Engineer: The target is a tail protein, possibly just one domain of it. How does a binder cover a site where hydrophobic side chains lie among threonines and acidic groups?

Target sequence: MSLTYITRDGDTLDYIAWKQYGAATTAIVNALLAANFGLADLGPVLSAGVSVVLPTIDADTKKATTQEVTLWT

Starting minibinder, 91 residues: MSVKEMMKEFNRLFIETSKEVDKEVNKLMGDPDFRRARMRFLMTAHKFATGLKKTKGKDYKLMLKLFLEFKKAHKEIRKTLKLAKKRKASQ

This is the structural model for those sequences.
């Protein structure tokens, strides 16, 4: 069961990640984008009232380096 | 430019830049220009990767559009990172 955060005007996803997970690395922000379809289309600064799913992110993900994008993955 | 070439350039720029930015994110979280440029960089990268997976690279017009959006955001974050580091060093 994942938590949900309702945005305030001016929120950014990296700020939300930093508050929730204690870090805002690329891996963590990518996990949030993957869990929240369509969020990337809303732009870098979010309006109030957007529902953001906050998935569980383990310690390995918090420290992971960015992975290559391939057609096979 | 082929989609295969777009993928190679995307991976090179994304991996290199995200590693560099990750080193600076805690220091630059208070810089709104940095945060906006970084989020645009990450969001356009996500859109390219998602589009590639969804279309399996077969929608050239979409892939080119998303790639060019990513390239623009990459230029912005490179510039903004340099400026934000200068502003921080001046404090």
């Amino acid at each position: 069961m994942s938590l949900t955060y309702i945005t305030r005007d001016g929120d950014t996803l990296d700020y939300i990640a930093w508050k929730q997970y204690g870090a805002a690395t690329t891996a963590i922000v990518n996990a949030l984008l993957a869990a929240n379809f369509g969020l990337a289309d809303l732009g870098p600064v979010l309006s109030a009232g957007v529902s953001v799913v906050l998935p569980t992110i383990d310690a390995d993900t918090k420290k992971a380096t960015t992975q290559e994008v391939t057609l096979w993955t | 430019m082929s989609v295969k070439e777009m993928m190679k350039e995307f991976n090179r720029l994304f991996i290199e830049t995200s590693k560099e930015v990750d080193k600076e994110v805690n220091k630059l979280m208070g810089d709104p220009d940095f945060r906006r440029a970084r989020m645009r960089f990450l969001m356009t990268a996500h859109k390219f990767a998602t589009g590639l997976k969804k279309t399996k690279g077969k929608d050239y017009k979409l892939m080119l559009k998303l790639f060019l959006e990513f390239k623009k955001a990459h230029k912005e974050i490179r510039k903004t990172l340099k400026l934000a580091k200068k502003r921080k060093a001046s404090q």

Analyst: The structures and outcomes here are all computed, not measured. The binder's first helix lies along target T25, T26 and the loop around V69. Its second runs past target D14, V29, L33 and A40. Each candidate is compared with the parent sequence, the best design so far.

Engineer: Binder R35, in the second helix, only grazes target T12, D14 and Y15. Is my colleague right that R35W binds more poorly?

Analyst: Yes, far more poorly in the prediction. Tryptophan hydrogen-bonds to target T12 and rests against D14 and A24, but binder S18, M29 and M39 lose contacts. Its bulk may disturb the surrounding fit.

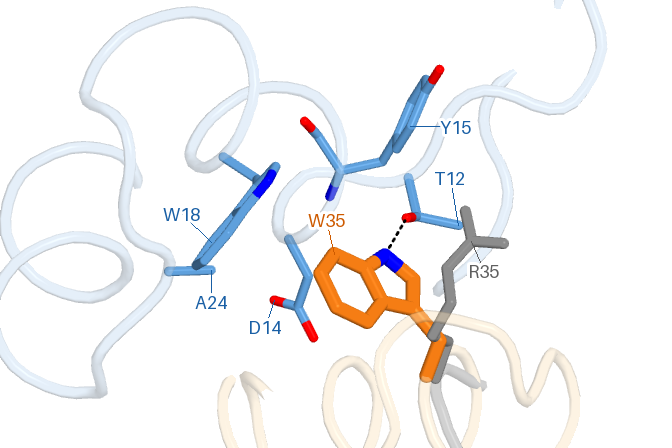
R35W near target T12, D14 and A24, with the old side chain gray, the new one orange and target residues blue. These views use one predicted model apiece and draw its polar contacts as dashes; only those that persist from model to model count as bonds in the text.

Engineer: Binder R38, in the same helix, forms a salt bridge with target D14 and a hydrogen bond to the A24 backbone. What is the effect of R38E?

Analyst: Negative, as modelled. Both interactions go, and glutamate sits against target D14, where like charges probably repel.

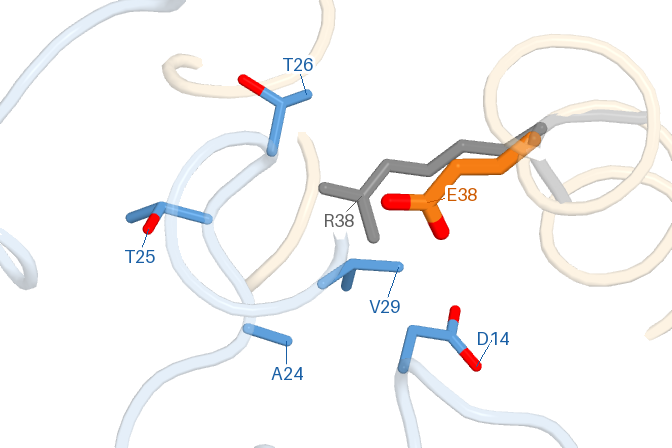
R38E with target D14 and A24.

Engineer: In the first helix, binder D22 touches target T25 and hydrogen-bonds to T26, including its backbone. Tighter or looser after D22V?

Analyst: Predicted looser. The pose shifts, valine meets target T66 instead, and binder F14 and S18 leave target T26. A hydrophobic branch may suit this polar spot poorly.

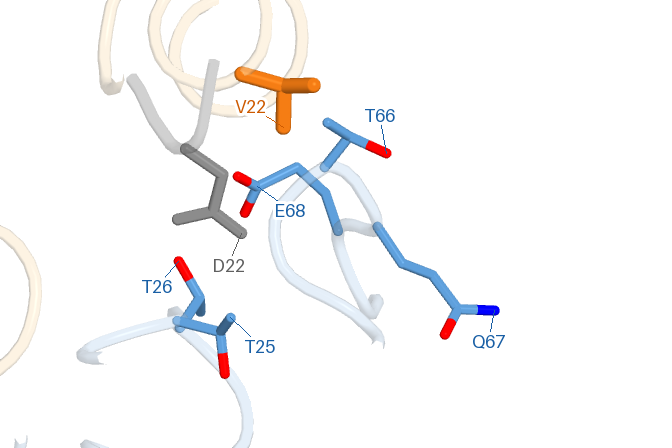
D22V with target T25, T26 and T66.

Engineer: Binder H46, in the second helix, rests on target L33. Does H46M weaken binding, as my colleague thinks?

Analyst: The prediction agrees. Methionine still touches only L33, while binder S18 loses its hydrogen bond to target T66 and binder L42 leaves target T26. A flexible chain may fit less well than the ring, though the contacts don't settle it.

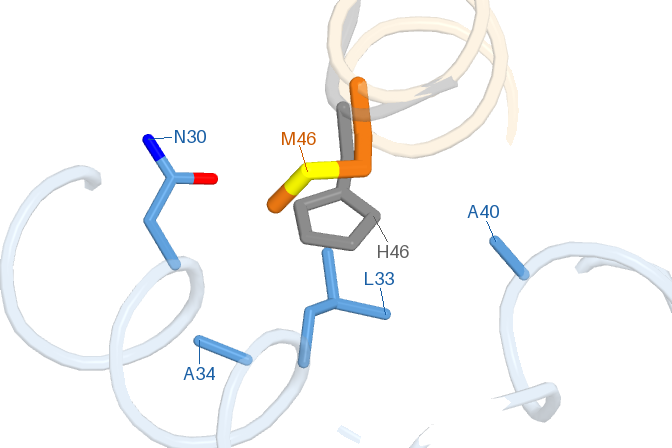
H46M with target L33 and A34.

Engineer: And the effect of H46D, replacing that same histidine on target L33?

Analyst: Neutral, by prediction. Aspartate touches target L33 and A40, perhaps compensating for the ring. The binder's S18 hydrogen bond goes here too, so that loss alone hardly explains the methionine result.

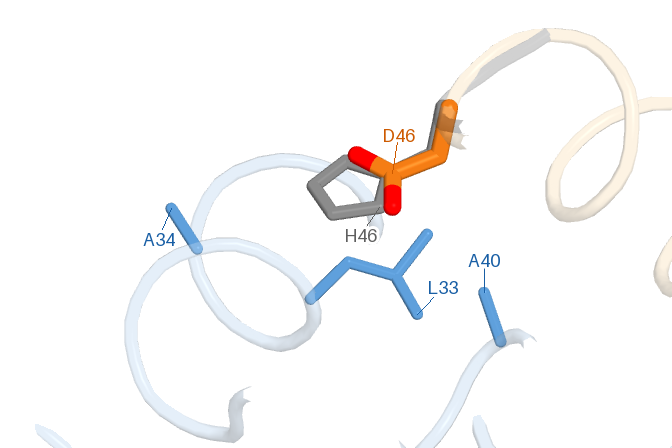
H46D with target L33 and A40.

Engineer: Back to binder R35 and its light contact with target T12, D14 and Y15. Tighter or looser with R35E?

Analyst: Looser, in the model. Glutamate hydrogen-bonds to target T12 but brings negative charge close to D14, which likely outweighs that gain.

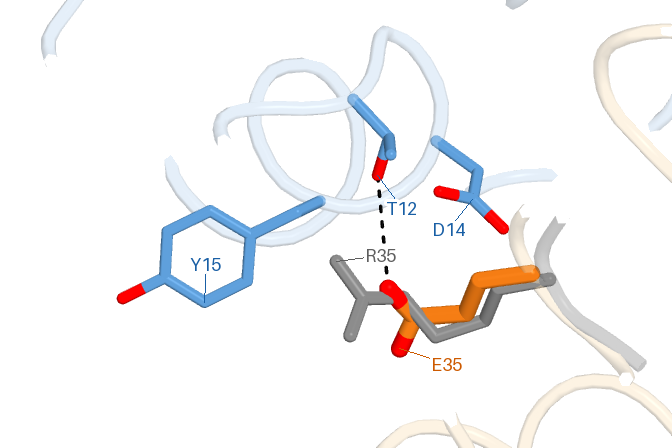
R35E with target T12, D14 and Y15.

Engineer: D22L replaces the binder aspartate bonded to target T26. My colleague expects poorer binding. Do you?

Analyst: Yes, that is the prediction. Leucine merely brushes target T65, and binder F14 and S18 again leave target T26. New contacts with target W72 apparently cannot make up for a hydrophobic group here.

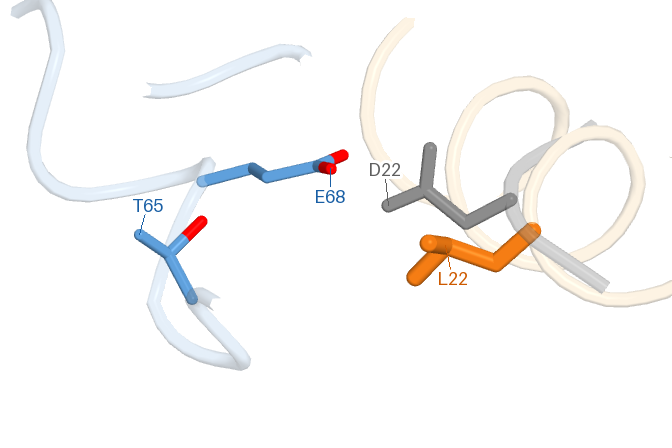
D22L with target T65 and E68, the old binder laid onto the new pose.

Engineer: Binder M43, in the second helix, sits against target L33, A40 and G43. What does M43F do?

Analyst: It lowers predicted binding. Phenylalanine keeps those neighbors and adds target L13 and P44, so the contacts don't explain the drop. Possibly a rigid ring fits this space less comfortably than methionine.

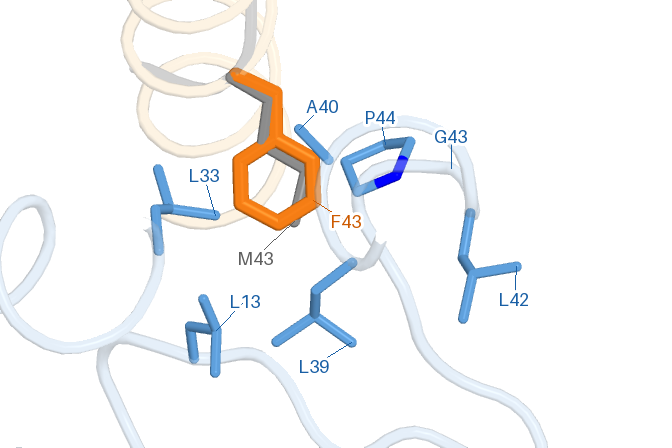
M43F with target L13, L33, A40, G43 and P44.

Engineer: Tighter or looser when H46E replaces the binder histidine on target L33?

Analyst: Neither, really, as computed. Like aspartate, glutamate reaches target L33 and A40. The position seems to tolerate an acid without profiting from it.

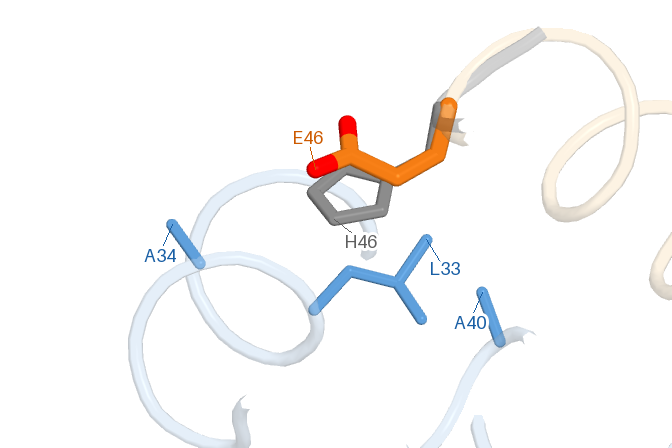
H46E with target L33 and A40.

Engineer: D22G removes the binder side chain that meets target T25 and T26. Is my colleague right to expect weaker binding?

Analyst: No, predicted binding is comparable. Glycine makes no lasting contact, and binder F14 and S18 lose the same contacts as with valine and leucine. So the aspartate's hydrogen bonds look dispensable, and those earlier penalties more likely come from hydrophobic bulk.

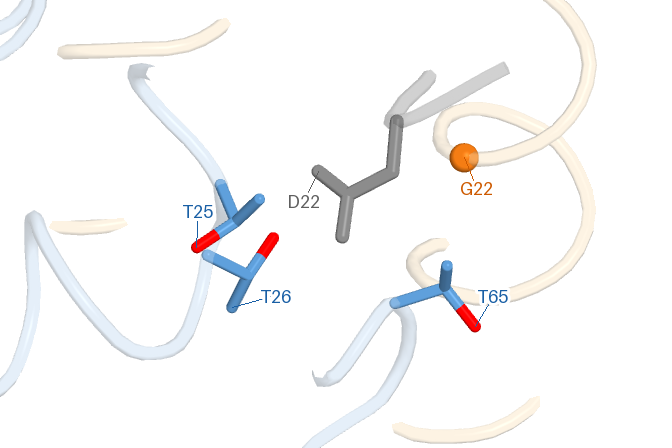
D22G with target T25 and T26.

Engineer: What is the effect of H46Y on the binder position that touches target L33?

Analyst: Positive, in the prediction. Tyrosine covers target L33 and A34, and binder R35 settles against target T12. The larger aromatic ring probably buries more of this hydrophobic helix surface. This candidate becomes the parent sequence.

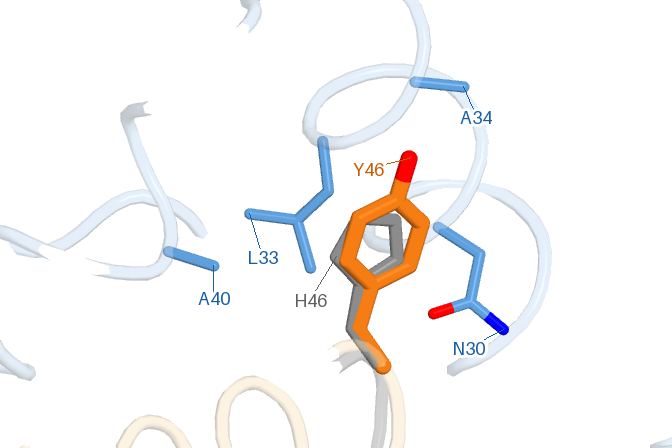
H46Y with target L33 and A34.

Engineer: On that parent, binder R38 pairs with target D14 and bonds to the A24 backbone. Tighter or looser after R38K?

Analyst: Predicted looser. Lysine retains both interactions, so the contacts offer no clear reason. Positive charge alone seems insufficient, and side-chain shape may matter.

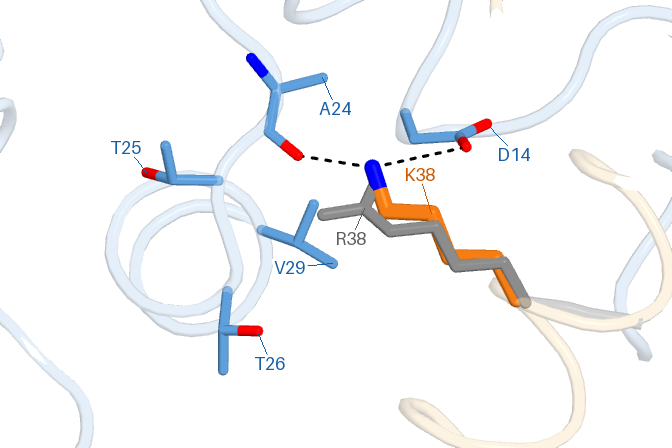
R38K with target D14 and A24.

Engineer: Binder N11, in the first helix, touches target E68 and hydrogen-bonds to the V69 backbone. My colleague thinks N11D binds more poorly. Is that so?

Analyst: No, modelled binding is comparable. Aspartate has no stable target contact, which suggests that the asparagine's bond contributes little. The parent stays.

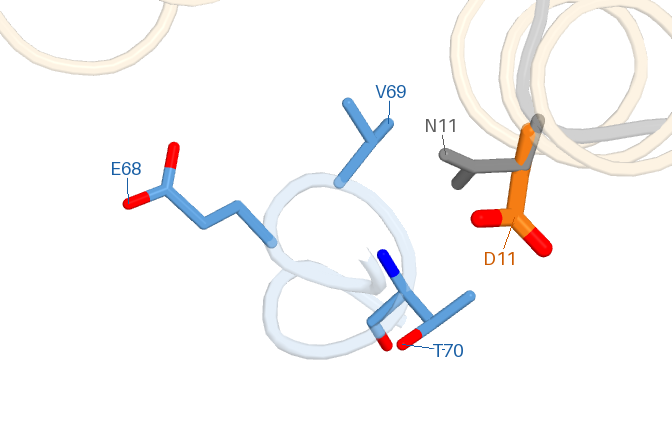
N11D with target E68 and V69.

Engineer: What is the effect of R38H, replacing the binder arginine that links target D14 and A24?

Analyst: Positive, as predicted. Histidine rests against target D14 and hydrogen-bonds to it, with no salt bridge. Binder V25 now touches target T25, and binder N26 reaches target A23 and bonds to the A24 backbone. The compact ring may let the first helix approach that loop. This mutation joins H46Y in the parent sequence.

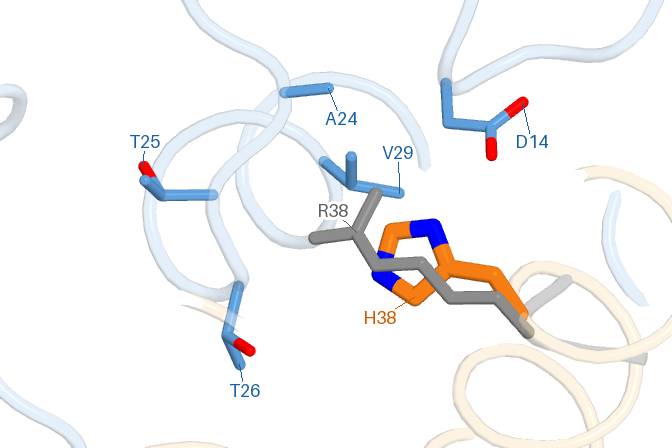
R38H with target D14, A24 and T25.

Engineer: In this parent, binder I15 on the first helix lies against target T66, Q67 and E68. Tighter or looser with I15H?

Analyst: Neither, by prediction. Histidine only skims target E68, and binder M7 and N11 lose contacts along the same loop. That packing appears to matter little.

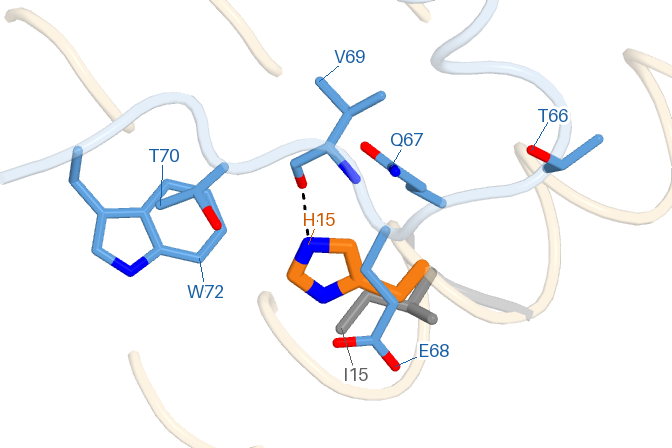
I15H with target T66, Q67 and E68.

Engineer: Binder L42, in the second helix, touches target T26 and V29. Is L42R the weaker binder my colleague expects?

Analyst: No, computed binding is similar. Arginine keeps both contacts, probably through its hydrocarbon stem, and hydrogen-bonds to target T26. That may offset first-helix contacts lost at target T66 and V69.

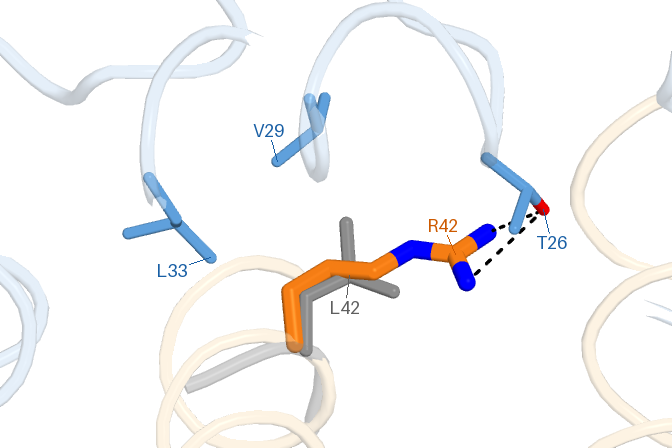
L42R with target T26 and V29.

Engineer: And the effect of I15N, swapping out the binder isoleucine beside target T66, Q67 and E68?

Analyst: Neutral, in the model. Asparagine keeps target E68, while binder K19 gains contact with target T66 and binder F14 loses it. The position again seems permissive, and the parent stays.

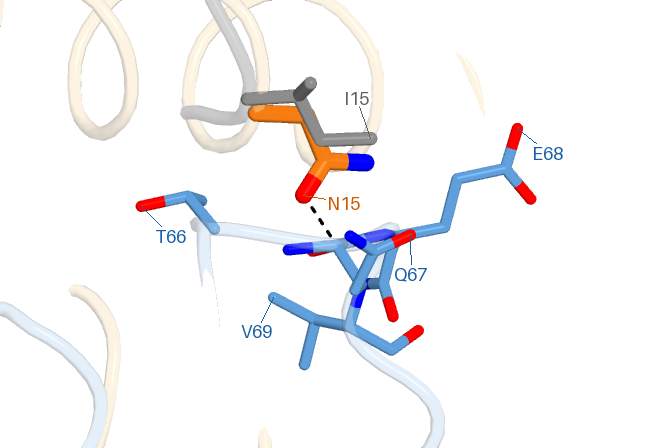
I15N with target T66, Q67 and E68.

Engineer: Which design comes out best overall?

Analyst: R38H/H46Y, which is predicted to bind far better than the start, with a confidently modelled interface.

Final sequence: MSVKEMMKEFNRLFIETSKEVDKEVNKLMGDPDFRRAHMRFLMTAYKFATGLKKTKGKDYKLMLKLFLEFKKAHKEIRKTLKLAKKRKASQ

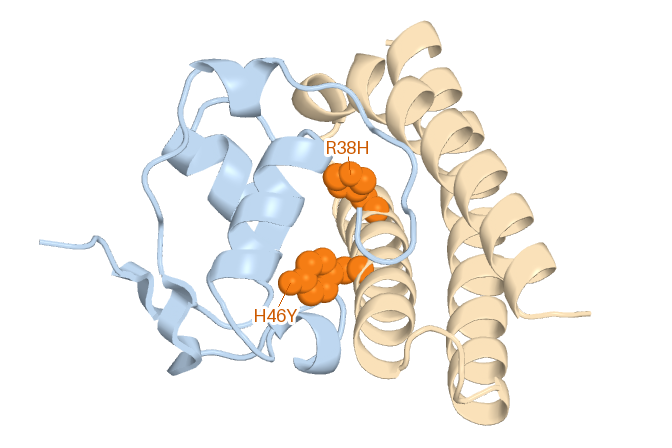
The final complex, target pale blue and binder pale orange, with the changed side chains H38 and Y46 as orange spheres.

Engineer: So what does this target want from a binder?

Analyst: The predictions favor a second helix with tyrosine at binder position 46, over target L33 and A34, and a compact hydrogen-bonding histidine at 38, against target D14. Between them, binder M39, L42 and M43 cover the hydrophobic surface around target L13, V29 and L33. Methionine is preferred to phenylalanine at 43, while 42 also accepts arginine. Binder R35 fares better beside target T12 and D14 than either replacement.

The first helix appears more forgiving, accepting aspartate at 11, histidine or asparagine at 15, and glycine in place of aspartate at 22. The predictions argue against acids facing target D14 from binder positions 35 or 38, tryptophan at 35, lysine at 38, methionine at 46, and branched hydrophobic side chains at 22.